A nanobody against a helical surface of a GntR-family regulator

The surface covered by this nanobody was largely helical and rich in alanine and glycine, with a few charged and larger nonpolar side chains nearby. It belonged to a GntR-family DNA-binding transcriptional regulator from Alphaproteobacteria. Every structure and every verdict on binding came from prediction, not measurement.

Target sequence: MPGPPDIPPSAPDAPAAGDGLSRGEAVYQGLKSGILHHRFRMGDPLREEDVASWFGASRAPARDALKRLETEGLVERIGRKYAVRNYSYDEILVTYRMRAALEHLSVEFAILRADDAGIAALGAELAAQKAVLGNASRGEFSDLDARFHLALARLSGNDMLLRETETIINRARLIRSNELDKDNGPQAAYADHCRIHAALLRRDADTAKAELNYHYATTVRLHETRSADALGARS

Starting nanobody, numbered sequentially rather than by an antibody scheme: EVQLVESGGGLVQPGGSLTLSCAASGFTSSNPHMAWYRQAPGKKRELVAFISGDGYTVYMDSVKGRFTISRDNAKNSVYLQMNSLRAEDTAVYYCAALDEDTYKTSWGQGTLVTVSS

This is the structural model for those sequences.
Amino acid sequence: MPGPPDIPPSAPDAPAAGDGLSRGEAVYQGLKSGILHHRFRMGDPLREEDVASWFGASRAPARDALKRLETEGLVERIGRKYAVRNYSYDEILVTYRMRAALEHLSVEFAILRADDAGIAALGAELAAQKAVLGNASRGEFSDLDARFHLALARLSGNDMLLRETETIINRARLIRSNELDKDNGPQAAYADHCRIHAALLRRDADTAKAELNYHYATTVRLHETRSADALGARS
Amino acid sequence: EVQLVESGGGLVQPGGSLTLSCAASGFTSSNPHMAWYRQAPGKKRELVAFISGDGYTVYMDSVKGRFTISRDNAKNSVYLQMNSLRAEDTAVYYCAALDEDTYKTSWGQGTLVTVSS
Repeated sequence: MPGPPDIPPSAPDAPAAGDGLSRGEAVYQGLKSGILHHRFRMGDPLREEDVASWFGASRAPARDALKRLETEGLVERIGRKYAVRNYSYDEILVTYRMRAALEHLSVEFAILRADDAGIAALGAELAAQKAVLGNASRGEFSDLDARFHLALARLSGNDMLLRETETIINRARLIRSNELDKDNGPQAAYADHCRIHAALLRRDADTAKAELNYHYATTVRLHETRSADALGARS
Repeated sequence: EVQLVESGGGLVQPGGSLTLSCAASGFTSSNPHMAWYRQAPGKKRELVAFISGDGYTVYMDSVKGRFTISRDNAKNSVYLQMNSLRAEDTAVYYCAALDEDTYKTSWGQGTLVTVSS
């Protein structure tokens, strides 16, 4: 029998860890973190009893966490079993097209609604990214990357847009966690983010959207190559 | 409730200096983003300087090299050191704080800076 995958820790010892997390929320956050930080791979089985055991919980909160993650597109059900969702090539392309559409809308509303200090505050996210270039783990930069894009969505002033954007970004993070970013991935992403921010500071919606499209195109191209290689091996 | 109280405005001669202060209270986050805006008569309110909770700063071009924004997180205060003042710097200066999660802005009452002979 294969052993369990590397088990992520319980929800991090965040300031609220002992104060506000139900057992179910702790399981959900811990499992989500594990998926987004390479502790699990696409297709890895996630059995209720194993999840309950890994997080020191009963089966009910474990089942609830898995169902939540399924709704969010990080987990899928195959029959009566759960697994980390395995995205096909077509689903990867659609995920990035959906992400682009949502983030283009965020750009439009941010330019219309956000004041200059709000747009300047994105620079703080870029400063955090710059500070860790060359030293960050893949997971650490992935967190900072997500923070930048979510900060842009927050500038839209629309909670529904923010929530949908977070969901799609997490799906893209799962897709990227399969080590598709090689040579200078964080450096290239940081450079892209700087160009997006510069366009936002000028309130230049067309340029900001084009820079977002460029930013995704590199990642999409890497997945196209990987998917073509897999299909070639079968044919 | 977030409250922001500015002080330090006044009358100053061209080439002079002033330090504006803003005391902040009522934030749920520990180190909110802070900014100074100004509004001259007949003009739109404009960002002068911004400082993040971690100390990242942005300045409008016309004040770069003359103004310095700083913060003291222990006192929940933000400062604007204004040097080499010009008549064009005459305005009501507003302290602003940004909620890190929503990016909603809270405003102070403003303090008048007048630069004239």

In the binder's framework, Tyr37 hydrogen-bonded to target Asp115 and the backbone of Ala117, while Leu47 lay against Asp116 and Ala117. CDR2 followed the target helix from Ala117 to Ala127, and CDR3 reached from Asp115 to Leu155. Each candidate was made from and compared with the reference, the best design so far.

The first candidate combined Y56W, E100T and T105R, and computed binding went down. In CDR2, Tyr56 had covered target Gly123, Ala124 and Ala127; in CDR3, Glu100 had grazed Arg154 and Thr105 had hydrogen-bonded to Asp115. Arginine can pair with aspartate, but no reliable arrangement emerged to show that here.

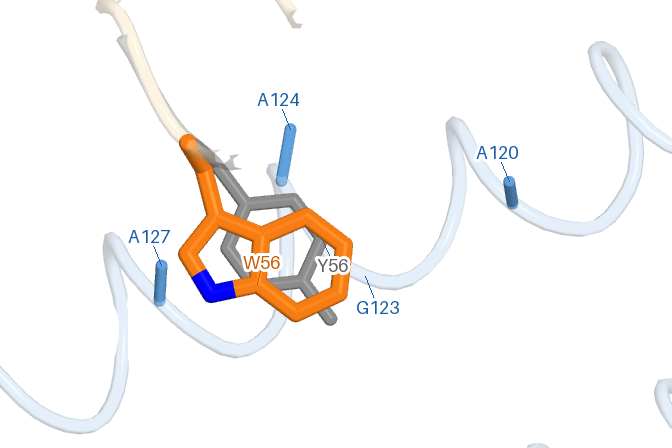
Y56W overlaid on the reference pose, with the old side chain gray, the new one orange, and target Ala120, Gly123, Ala124 and Ala127 blue. Dashes in these pictures mark polar contacts in a single prediction; a bond that most other predictions lack is treated as absent in the text.

Together, S52D, Y56L and T102I were predicted to diminish binding. Binder Ser52 and Thr102 had only brushed target Ala124 and Arg154, respectively. The new contacts were uncertain, though a charge beside alanine or the loss of the Tyr56 ring could have been costly.

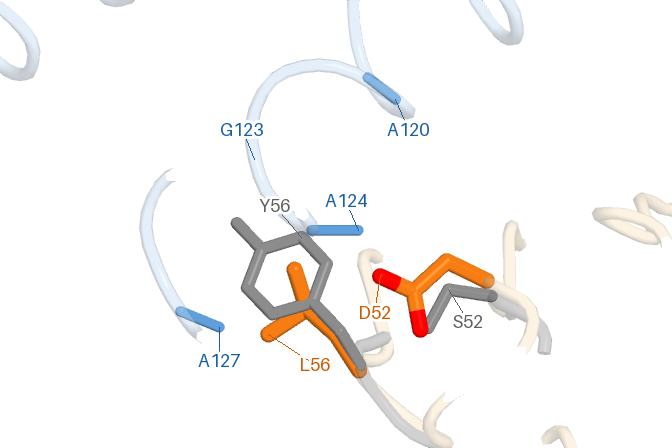
Y56L and S52D overlaid on the reference pose near target Gly123, Ala124 and Ala127.

With H33F, Y56V and D101G, computed binding fell. His33 in CDR1 had skimmed target Ala121, and Asp101 in CDR3 had skimmed Arg154. The candidate could not be placed reliably; valine may have covered too little helix, or glycine may have loosened the loop.

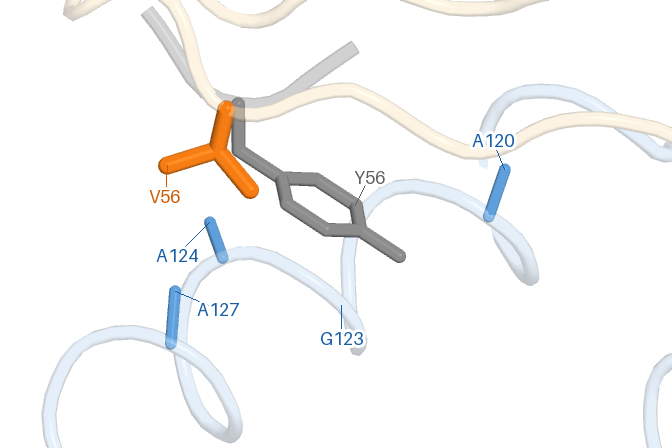
Y56V beside target Gly123, Ala124 and Ala127.

Pairing Y56S with T105Y was predicted to diminish binding. These swaps removed the ring over target Gly123, Ala124 and Ala127 and enlarged the partner of Asp115. Lost coverage and crowding were both plausible, but the modelled complex was too uncertain to distinguish them.

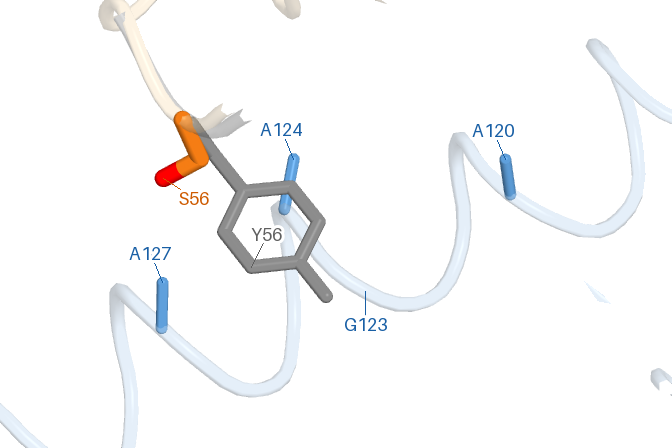
Y56S overlaid on the reference pose near target Gly123, Ala124 and Ala127.

The swaps V58I, Y103F and T105L sent computed binding sharply up. In CDR2, Ile58 kept valine's contact with target Ala120. In CDR3, Phe103 retained target Gly118 and Leu155 but exchanged Ala121 for Arg154, and Leu105 rested against Asp115 in place of threonine's hydrogen bond. Binder Tyr37 also gained packing against Asp115, while Leu47 lost Ala117. Better nonpolar fit may have outweighed the lost bond, though no swap could take sole credit. All three entered the reference.

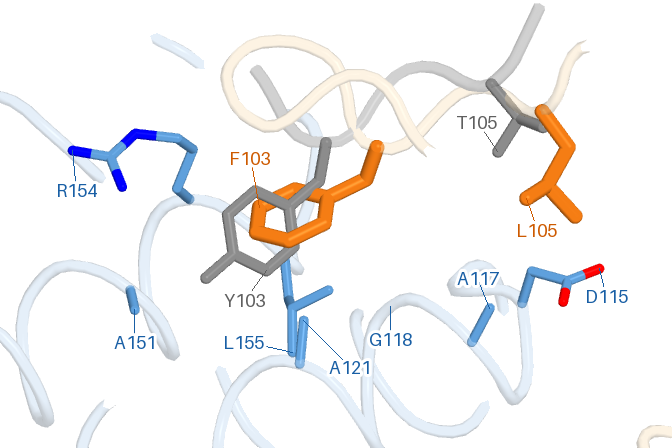
Y103F and T105L among target Asp115, Gly118, Ala121, Arg154 and Leu155.

Computed binding dropped steeply with D54F and L105F. Asp54 in CDR2 had made no lasting contact, whereas Leu105 had met target Asp115. No dependable pose resulted; one ring may have crowded Asp115, or the other may have disturbed CDR2.

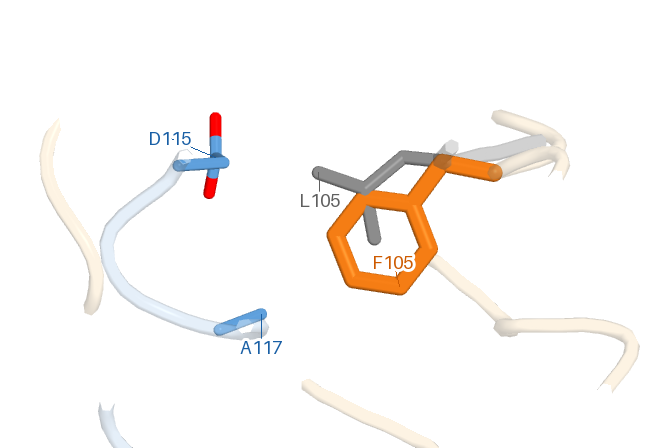
L105F overlaid on the reference pose near target Asp115 and Ala117.

S52I alone was predicted to diminish binding greatly. Binder Ser52 had sat just within reach of target Ala124. Although the new geometry was unresolved, a bulkier, branched side chain probably did not fit so near the helix.

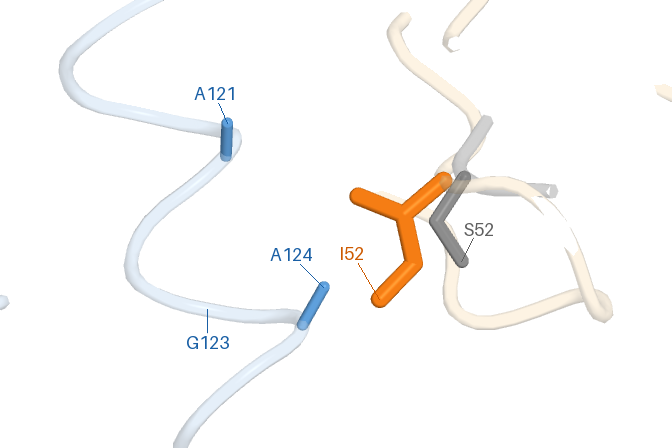
S52I overlaid on the reference pose near target Ala121, Gly123 and Ala124.

When H33D accompanied I58V, computed binding went far down. The swaps introduced a charge where histidine had grazed target Ala121 and shortened the side chain over Ala120. Without a trustworthy pose, this candidate alone could not separate their effects.

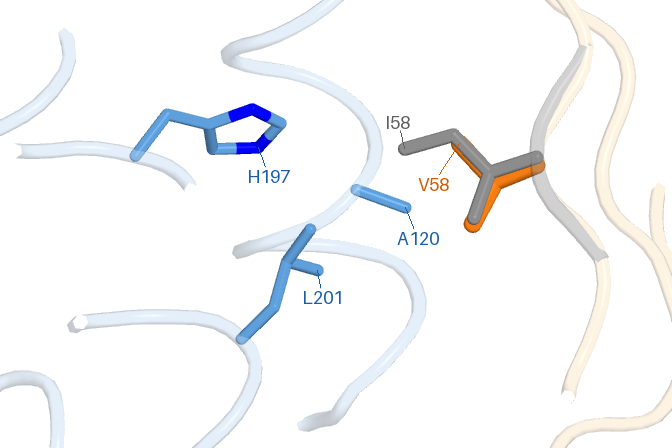
I58V overlaid on the reference pose near target Ala120, His197 and Leu201.

Y56E with L105F was predicted to diminish binding severely, and the new contacts could not be assigned. Glutamate seemed a poor substitute for a ring over target Gly123, Ala124 and Ala127, which offer no countercharge, but replacing the leucine beside Asp115 may also have mattered.

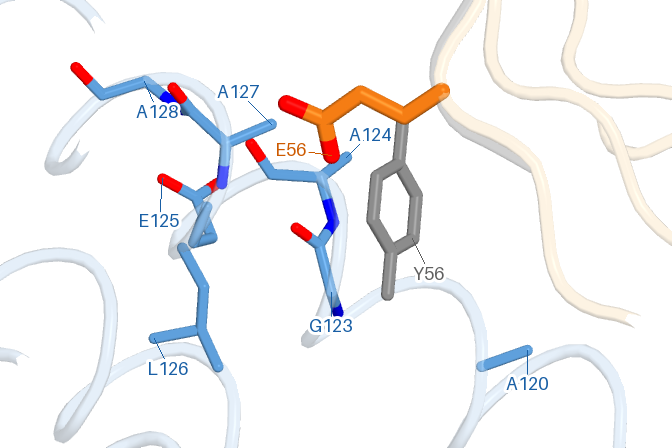
Y56E overlaid on the reference pose near target Ala120 and Gly123 through Ala128.

On its own, I58V left computed binding about level, and the reference kept Ile58. Both side chains lay against target Ala120, so the extra carbon appeared dispensable. This pointed to H33D as the source of the earlier pair's loss, perhaps through partial burial of its charge.

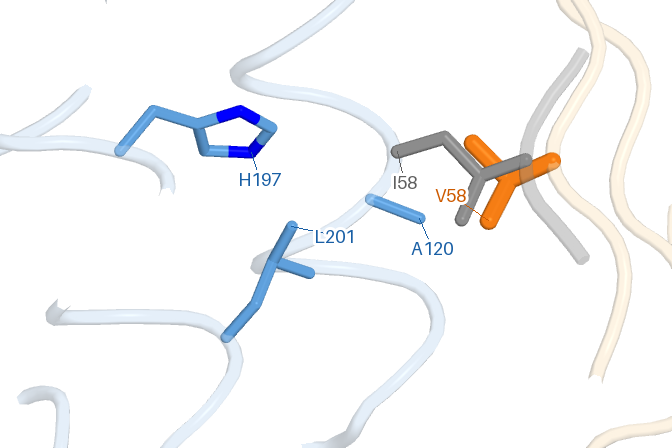
I58V beside target Ala120, His197 and Leu201.

Three CDR3 swaps, L98D, E100Y and F103R, drove computed binding sharply down. Leu98 had covered target Ala117 and Gly118, Phe103 had met Gly118, Arg154 and Leu155, and Glu100 had brushed Arg154. No convincing complex emerged. Charging two nonpolar contacts was a likely cost, particularly with Arg103 near the target's own arginine.

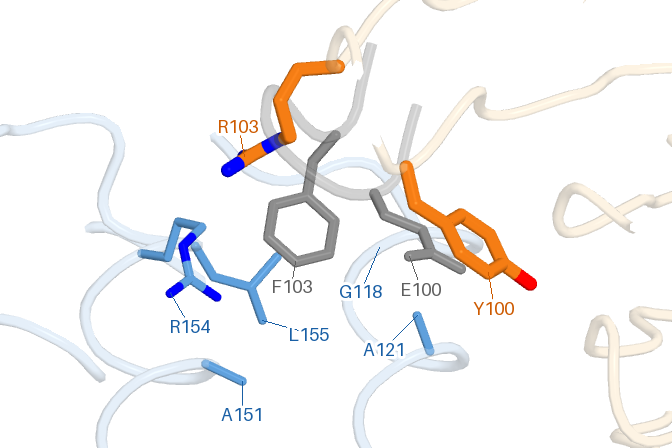
F103R and E100Y overlaid on the reference pose near target Gly118, Arg154 and Leu155.

The single swap D99N was predicted to boost binding and was carried forward. It removed a negative charge from CDR3, yet neither residue touched the target consistently, and binder Tyr37 lost its packing against target Asp115. The contacts did not explain the gain.

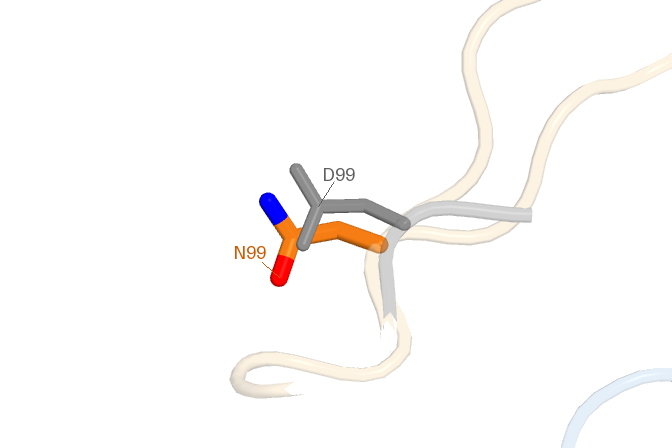
D99N, with no target residue close enough to draw.

With F103Y, computed binding held roughly steady, and Phe103 stayed in the reference. Either ring met target Gly118, Arg154 and Leu155, so the hydroxyl seemed unimportant. Since undoing either V58I or Y103F had changed little, T105L became the likeliest source of that trio's gain, although it was never tested alone.

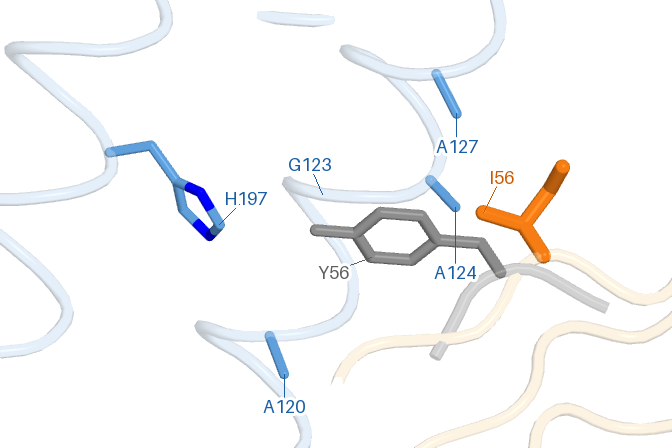
Y56I beside target Gly123, Ala124 and Ala127.

Correction of order: the candidate carrying H33N and Y56I came between D99N and F103Y, and it was predicted to diminish binding greatly against the same reference. Binder His33 had skimmed target Ala121, and Tyr56 had spanned Gly123, Ala124 and Ala127. The new pose was uncertain; isoleucine may have failed to replace the flat ring, but H33N could have contributed.

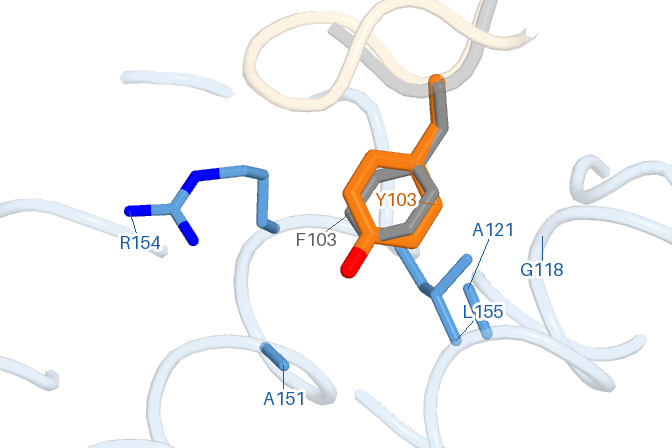
F103Y beside target Gly118, Arg154 and Leu155.

Computed binding went up with I58L and F103V, and both were kept. Binder Leu58 retained target Ala120 and also reached Leu201, while Val103 gave up Gly118 but held Arg154 and Leu155. Leucine's different branching may have extended the nonpolar contact, although neither swap was isolated.

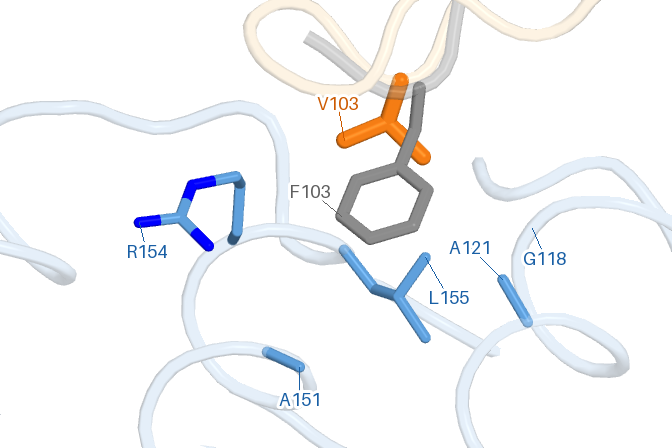
F103V beside target Gly118, Arg154 and Leu155.

That candidate was the best overall, with computed binding far above the start and a confidently modelled interface. It differed from the starting nanobody by V58L, D99N, Y103V and T105L.

Final sequence: EVQLVESGGGLVQPGGSLTLSCAASGFTSSNPHMAWYRQAPGKKRELVAFISGDGYTLYMDSVKGRFTISRDNAKNSVYLQMNSLRAEDTAVYYCAALNEDTVKLSWGQGTLVTVSS

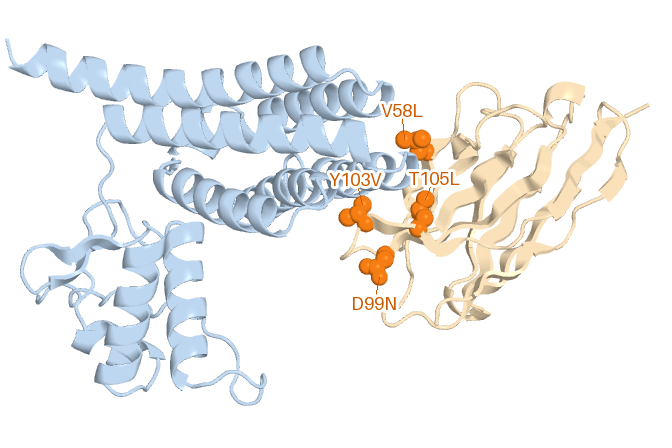
The final complex, with the target pale blue, the binder pale orange and the changed side chains as orange spheres.

The predictions favored a mostly nonpolar binder face over the target's small helical residues. Binder Phe50 covered Ala117, Ala120 and Ala121, Tyr56 covered Gly123, Ala124 and Ala127, and Tyr37 hydrogen-bonded to the Ala117 backbone. Leucines at binder positions 47, 58, 98 and 105 completed the face, the last lying against target Asp115 and Ala117. Position 103 accepted an aromatic ring or valine against target Arg154 and Leu155, and asparagine was preferred to aspartate at binder position 99. The predictions disfavored isoleucine in place of Ser52 and aspartate in place of His33. Less directly, because those swaps always came with others, they argued against replacing Tyr56, charging positions 98 and 103, or putting a ring or arginine at 105.